The target is the VapC45 PIN like domain-containing protein.

Target sequence: MSSAQDLRLFLDRSSNSKRLAQALRDMGTDVVTIGERYGVKPAETVKDVRWLSEASSEGRICVGADSSILKNELEIAAVLESSARYLLYPNNNLSARQQIERFQGLLPEMLPLIDRPGPWAYKMTPDGLLEVPEAVLRKRLEDRKRRRE

Starting minibinder sequence: SEAERLVEELAAVFVRLRDLVKAEVRRRSRDPEEREQDLRRVDLFAGIFIRSLKRQVRRRRADSPEIRRIFAELLAQFAANLLRILEAVRRR

Backbone model:
Amino acid sequence: MSSAQDLRLFLDRSSNSKRLAQALRDMGTDVVTIGERYGVKPAETVKDVRWLSEASSEGRICVGADSSILKNELEIAAVLESSARYLLYPNNNLSARQQIERFQGLLPEMLPLIDRPGPWAYKMTPDGLLEVPEAVLRKRLEDRKRRRE
Amino acid sequence: SEAERLVEELAAVFVRLRDLVKAEVRRRSRDPEEREQDLRRVDLFAGIFIRSLKRQVRRRRADSPEIRRIFAELLAQFAANLLRILEAVRRR
């Protein structure tokens, strides 16, 4: 049976807060933020493919906001290519306290995902985890490619 | 109400498990700082799982067959998290 100690998390730029990271560590979760991984200034410019692939190879589930990581074709492609596993806040408007409360309230639904291989994404809604199916991600990628062309 | 009484009865099981594990942590843990951290973590998990239990049960009719499944699954997850804390205490 999986526990919070089996979660290994990577907090992307949209969730890169010390308060959130500490609250998750207080549960026993292994947490790395993008700022801790690369340094505060380099974290601002490290390419998505690099940090997504490194987090995935370390067995980490990424945490971020839907509006930030699935915004354009390069980000979506990087998630799919890296087989990234993502937990997404619905937007960038939640305070750190709200992010903590949302994550903690959904912990029981996250535990079954610890061993599920990527790529996948789930939105952290007030009512539960809502899957963003891989087919939807691939369609978003194709739609954005067509718009660019 | 019947539904609210059911929710409180189910939550009481989590509270009793919380208290049993806290007593075991106090008995076995030797380092005061690690002991306090472990006790806080037990309380944190109890809060998390009790809130989840209440949310999921309150969405349902009191006679829903899903309530037993939800309770059993949440209790198993809660127990697994607490056992990992006790395992860590034993290793120290």

Nothing here was measured in an experiment: the structures and the effects on binding are all computational predictions.

The first variant combined Arg41Ile, in the binder's second helix, with Gln77Tyr, in its third, and scored far below the starting design. Arg41 had hydrogen-bonded to the backbone of target Asp26 and rested against Met27, while Gln77 had bonded to the backbone of target Pro108 and lain against Pro108 and Leu111. The variant could not be placed reliably on the target. Losing either polar anchor might have been responsible.

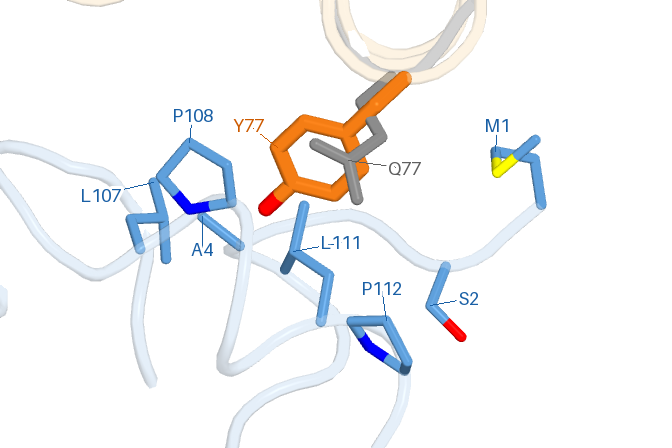
Gln77Tyr, overlaid on the earlier pose near target Pro108, Leu111 and Pro112, with the old side chain gray, the new one orange and target residues blue. Each close-up shows one of several predicted models, with close polar atoms joined by dashes; the text follows the consensus of the predictions, so the two can differ.

Ile48Val with Asn81Leu also scored far below the starting design. Ile48, on the second helix, had packed against target Gln104, Leu107 and Pro108. Asn81, on the third, had touched target Ser3 and hydrogen-bonded to the backbone of Ala4. Valine is shorter than isoleucine and leucine has no polar group, but with no dependable binding arrangement to inspect, their effects could not be separated.

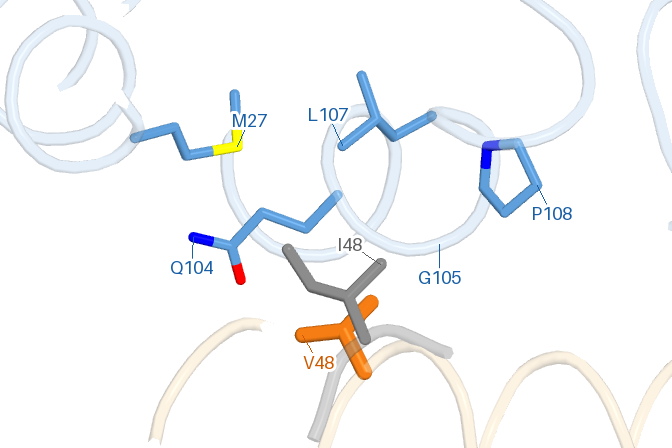
Ile48Val, overlaid on the earlier pose beside target Gln104, Leu107 and Pro108.

On its own, Phe49Val scored far below the starting design. This second-helix phenylalanine had lain against target Pro108, and the variant had no well-defined pose. Aromatic faces pair well with proline rings, and valine probably lacked the reach and surface to substitute.

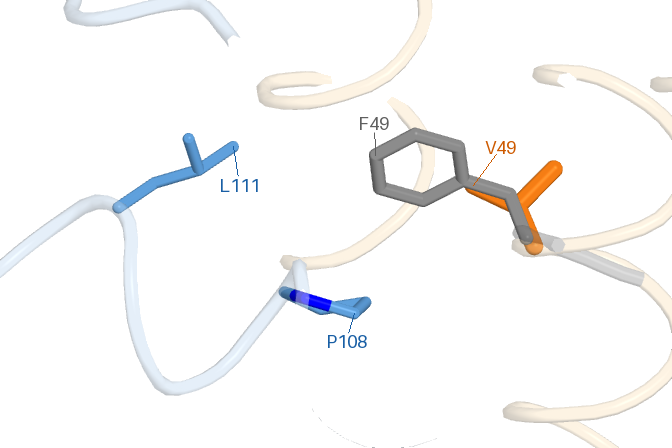
Phe49Val, superimposed on the earlier pose near target Pro108 and Leu111.

Leu44Tyr, in the same helix, produced a variant that scored far below the starting design. Leucine had made a nonpolar contact with target Met27, whereas with tyrosine the binder's placement became uncertain. The large, rigid ring may have been hard to accommodate there.

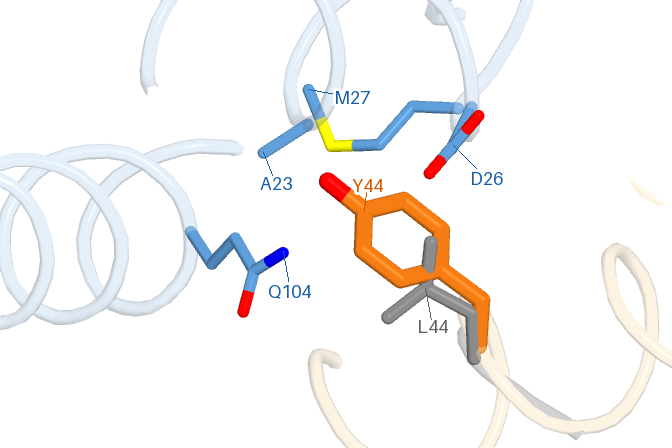
Leu44Tyr, overlaid on the earlier pose near target Asp26, Met27 and Gln104.

Arg84Asp, in the third helix, scored far above the starting design and became the running best. Aspartate kept arginine's hydrogen bond to target Ser3 and its contact with Gln5, but gave up the salt bridge to Asp6. Elsewhere, binder Arg41 gained a hydrogen bond to the backbone of target Met27, while both it and binder Leu44 lost their packing against that residue. These contacts did not readily explain so large a gain. Possibly a short, negative side chain suited the start of the target helix at Ala4 and Gln5, since the amino end of a helix carries a partial positive charge.

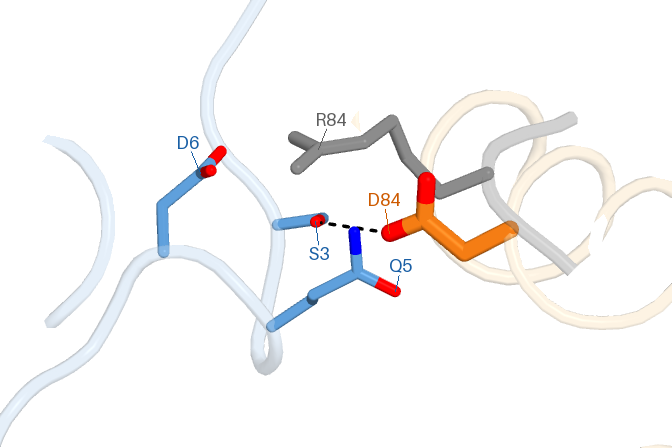
Arg84Asp beside target Ser3, Gln5 and Asp6.

With Asp84 in place, Ile48Leu scored far below the running best. Leucine still met target Gln104 but no longer packed against Leu107 or Pro108, and binder Arg41 traded its bond to the Met27 backbone for simple packing. Leucine and isoleucine are the same size, so the fit here apparently depended on where the side chain branched.

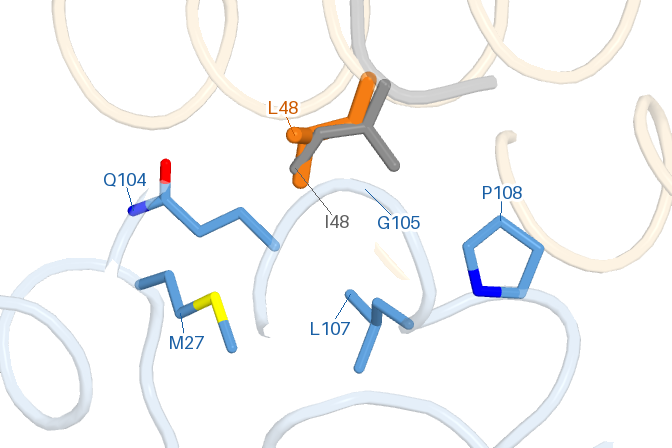
Ile48Leu among target Gln104, Leu107 and Pro108.

Leu44Phe, paired with Glu73Tyr in the third helix, scored far below the running best. Both rings added contact where there had been little: Phe44 with target Met27 and Gln104, and Tyr73 with target Pro112. Binder Arg55 also came against target Asp127. However, binder Arg41 lost its bonds to the backbone of Asp26 and Met27, and Ile48 lost touch with Leu107. The added bulk seemed to come at the expense of more valuable interactions.

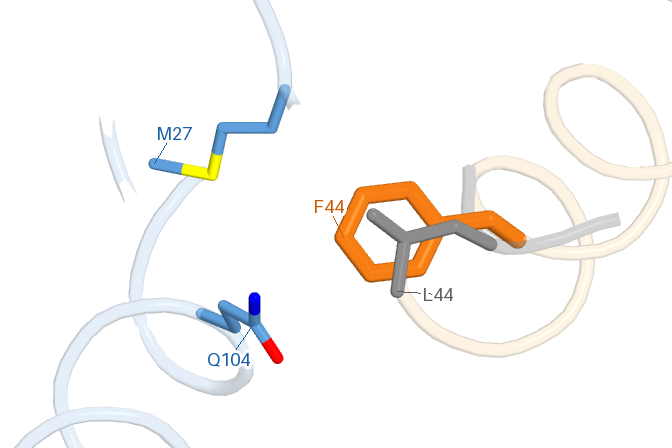
Leu44Phe against target Met27 and Gln104.

The third-helix pair Ala76Tyr and Asn81Leu scored below the running best. Tyr76 lay against target Met1, as alanine had. Leu81 packed against target Ser3 and Ala4 but could not reproduce asparagine's hydrogen bond, and binder Arg41 lost its bond to the Met27 backbone. Gains elsewhere, including a bond from binder Arg55 to the backbone of target Gly105, evidently did not compensate.

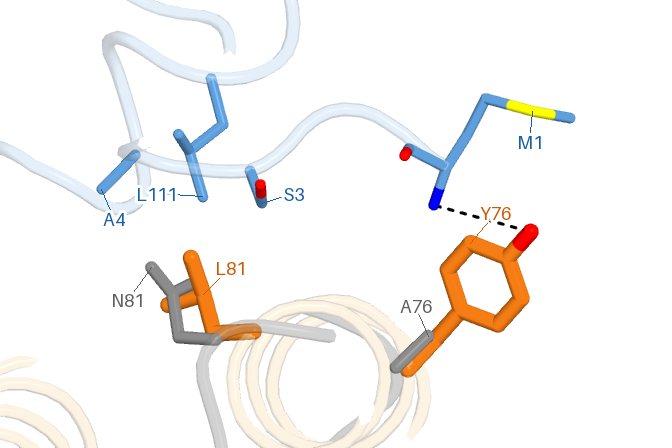
Asn81Leu and Ala76Tyr near target Met1, Ser3 and Ala4.

Ile48Trp gave a variant that scored far below the running best. Isoleucine had nestled among target Gln104, Leu107 and Pro108, but no credible pose emerged with tryptophan. The indole was probably too large for a site that had already proved sensitive to shape.

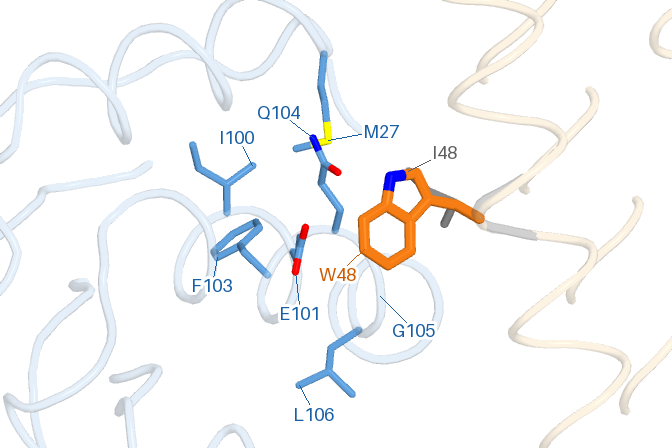
Ile48Trp, superimposed on the earlier pose near target Met27, Phe103, Gln104 and Gly105.

Ala76Gly with Asn81Thr scored about level with the running best and was not carried forward. Glycine gave up most of the contact with target Met1. Threonine no longer packed against target Ser3 but kept the hydrogen bond to the Ala4 backbone, suggesting that another small polar residue could serve here. Farther off, binder Arg55 bonded to the target's Gly105 backbone and Arg59 paired with its Glu109, while binder Arg41 lost its bond to Met27 and Asp84 its contact with Gln5.

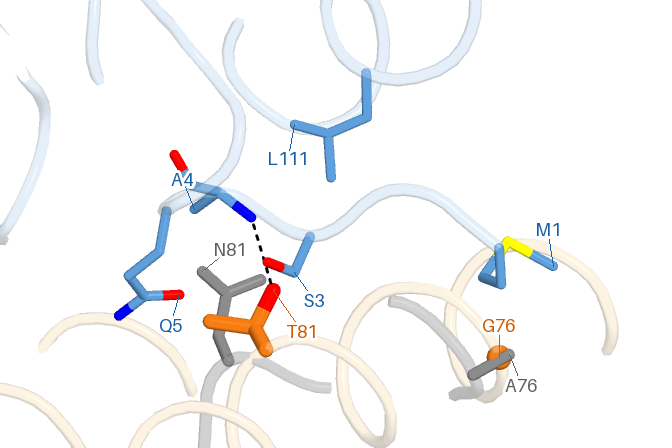
Asn81Thr and Ala76Gly near target Met1, Ser3 and Ala4.

Asn81Gly alone scored far below the running best. Without a side chain, the position lost its bond to target Ala4 and only grazed Ser3. Binder Leu44 and Ile48 gained contact with target Met27, but Arg41 lost its bond to that residue and Phe45 drew away from Leu107. The missing polar anchor was a likely cause, although glycine can also destabilize a helix.

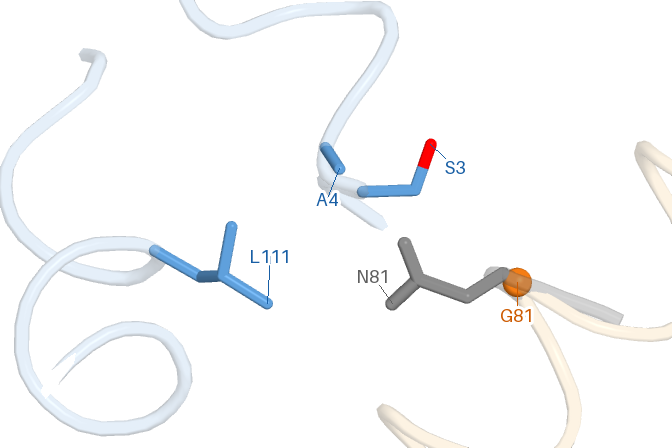
Asn81Gly near target Ser3, Ala4 and Leu111.

Together, the second-helix substitutions Arg41Phe and Phe45Tyr scored far below the running best. Arg41 had bonded to the backbone of target Asp26 and Met27, and Phe45 had packed among target Ala4, Met27 and Leu107. The variant found no reliable pose. It had both removed a hydrogen-bond donor and brought a hydroxyl to a nonpolar patch, and either could have mattered.

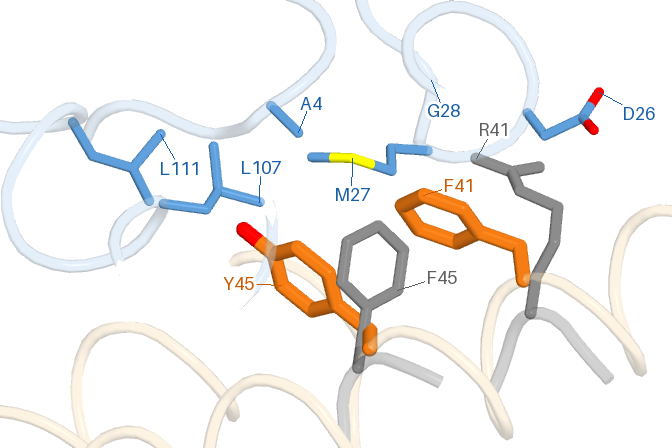
Phe45Tyr and Arg41Phe near target Ala4, Asp26, Met27 and Leu107.

Ala76Gly with Ala79Gln, both in the third helix, scored above the running best and replaced it, with Asp84 retained. Gly76 had only a marginal contact with target Met1, and position 79 made no persistent target contact before or after. The gains lay on the second helix, where Leu44 packed against target Met27 and Gln104, and Arg55 bonded to the backbone of Gly105. The binder may have settled a little differently, but the local contacts did not explain the improvement, and neither substitution was tested alone.

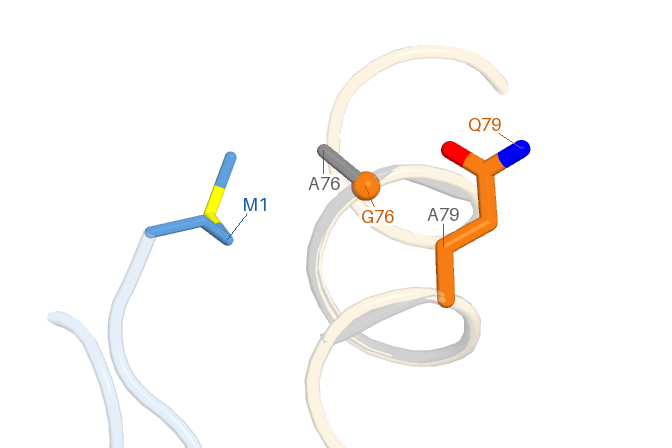
Ala76Gly and Ala79Gln, with target Met1.

Introduced singly into this design, Asn81Leu scored far below the running best. Leucine again touched target Ser3 and Ala4 without hydrogen-bonding, and binder Phe45 lost its contact with Ala4. Considered alongside the glycine and threonine variants, this suggested that the backbone bond mattered more than filling the space.

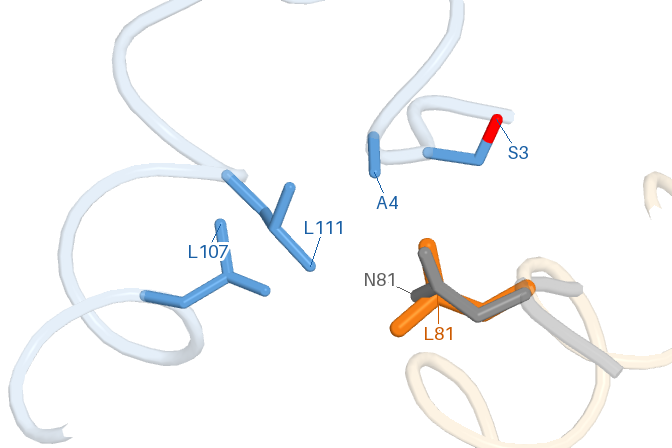
Asn81Leu beside target Ser3, Ala4, Leu107 and Leu111.

The Phe45His variant scored far below the running best. Phenylalanine had joined target Ala4, Met27 and Leu107 in a hydrophobic cluster, and with histidine the binding arrangement was unresolved. A smaller, more polar ring probably covered this patch poorly and was costlier to remove from water.

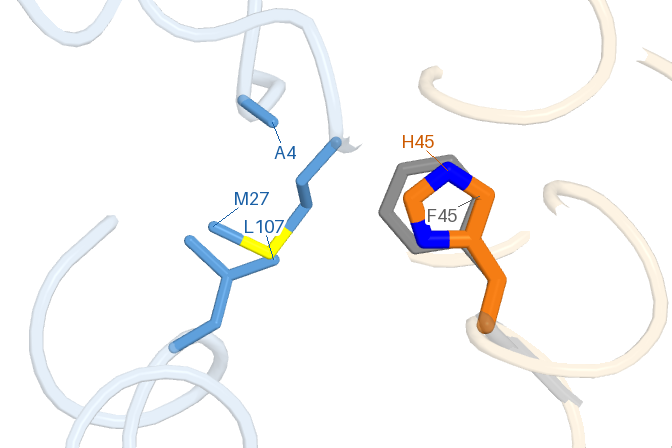
Phe45His, overlaid on the earlier pose among target Ala4, Met27 and Leu107.

Leu44Val combined with Phe45Tyr scored below the running best. The shorter valine lost target Met27 and only brushed Gln104. Tyr45 stayed against target Ala4 and Met27 and added a hydrogen bond to the Met27 backbone, but no longer packed against Leu107. The new bond apparently failed to offset the lost packing, though the cost could not be assigned to either substitution.

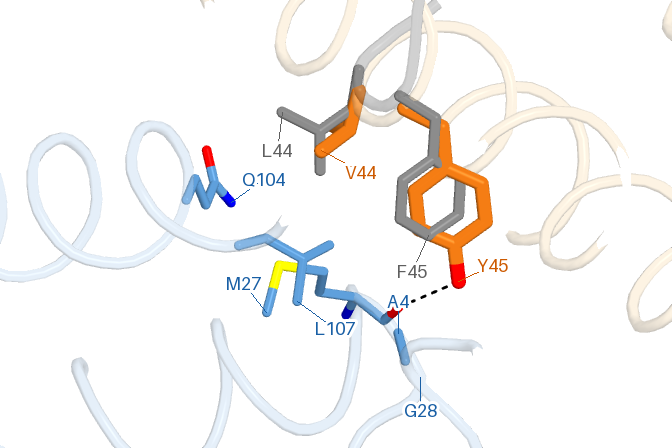
Phe45Tyr and Leu44Val near target Ala4, Met27, Gln104 and Leu107.

Ile48Val with Asn81Val scored far below the running best. Val48 preserved isoleucine's contacts with target Gln104 and Pro108, whereas Val81 touched target Ser3 but lost the bond to Ala4. Valine resembles threonine in shape but lacks its hydroxyl, so the result again pointed toward hydrogen bonding at position 81. A contribution from the smaller residue at 48 could not be excluded.

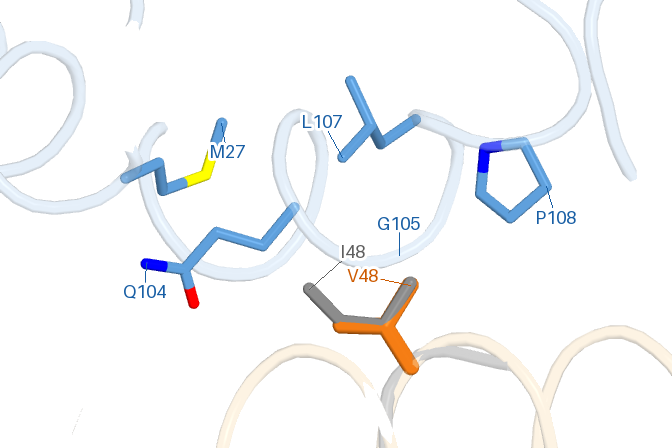
Ile48Val beside target Gln104, Leu107 and Pro108.

The best design overall carried Ala76Gly, Ala79Gln and Arg84Asp. It scored far above the starting design, and its interface was predicted with confidence.

Final sequence: SEAERLVEELAAVFVRLRDLVKAEVRRRSRDPEEREQDLRRVDLFAGIFIRSLKRQVRRRRADSPEIRRIFAELLGQFQANLLDILEAVRRR

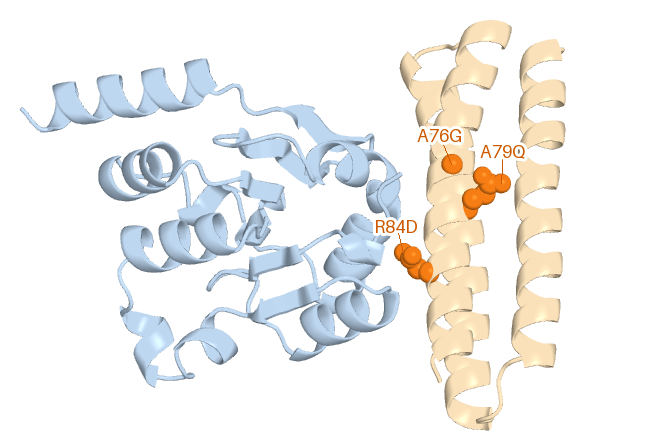
The whole final complex, with the target pale blue, the binder pale orange and the side chains that differ from the start as orange spheres.

For this target, the predictions favored closely fitted nonpolar side chains on the binder's second helix: leucine at 44 against target Met27 and Gln104, phenylalanine at 45 among Ala4, Met27 and Leu107, isoleucine at 48 against Gln104 and Pro108, and phenylalanine at 49 on Pro108. Every variant that altered their size, branching or polarity scored lower, although several carried a second substitution.

Around this core, the predictions favored hydrogen bonds to the target's backbone. Position 81 offered the clearest case, calling for a small polar residue, asparagine or perhaps threonine, to engage target Ala4. Binder Arg41 bonded to Asp26 and Met27, and Gln77 to Pro108, though neither was substituted alone. Binder Arg55 and Arg59, never varied, formed salt bridges with target Glu109 and bonded to the backbone of Gly105 and Asp127, respectively. At 84, beside target Ser3 and Gln5, aspartate was strongly preferred to arginine, and Gly76 with Gln79 helped as a pair.

The changes to avoid, by these predictions, were aromatic bulk at 44 or 48, leucine at 48, histidine at 45, valine at 49, and any side chain at 81 unable to hydrogen-bond. Extra contact was a poor trade when it cost a backbone bond or disturbed the fit of the core.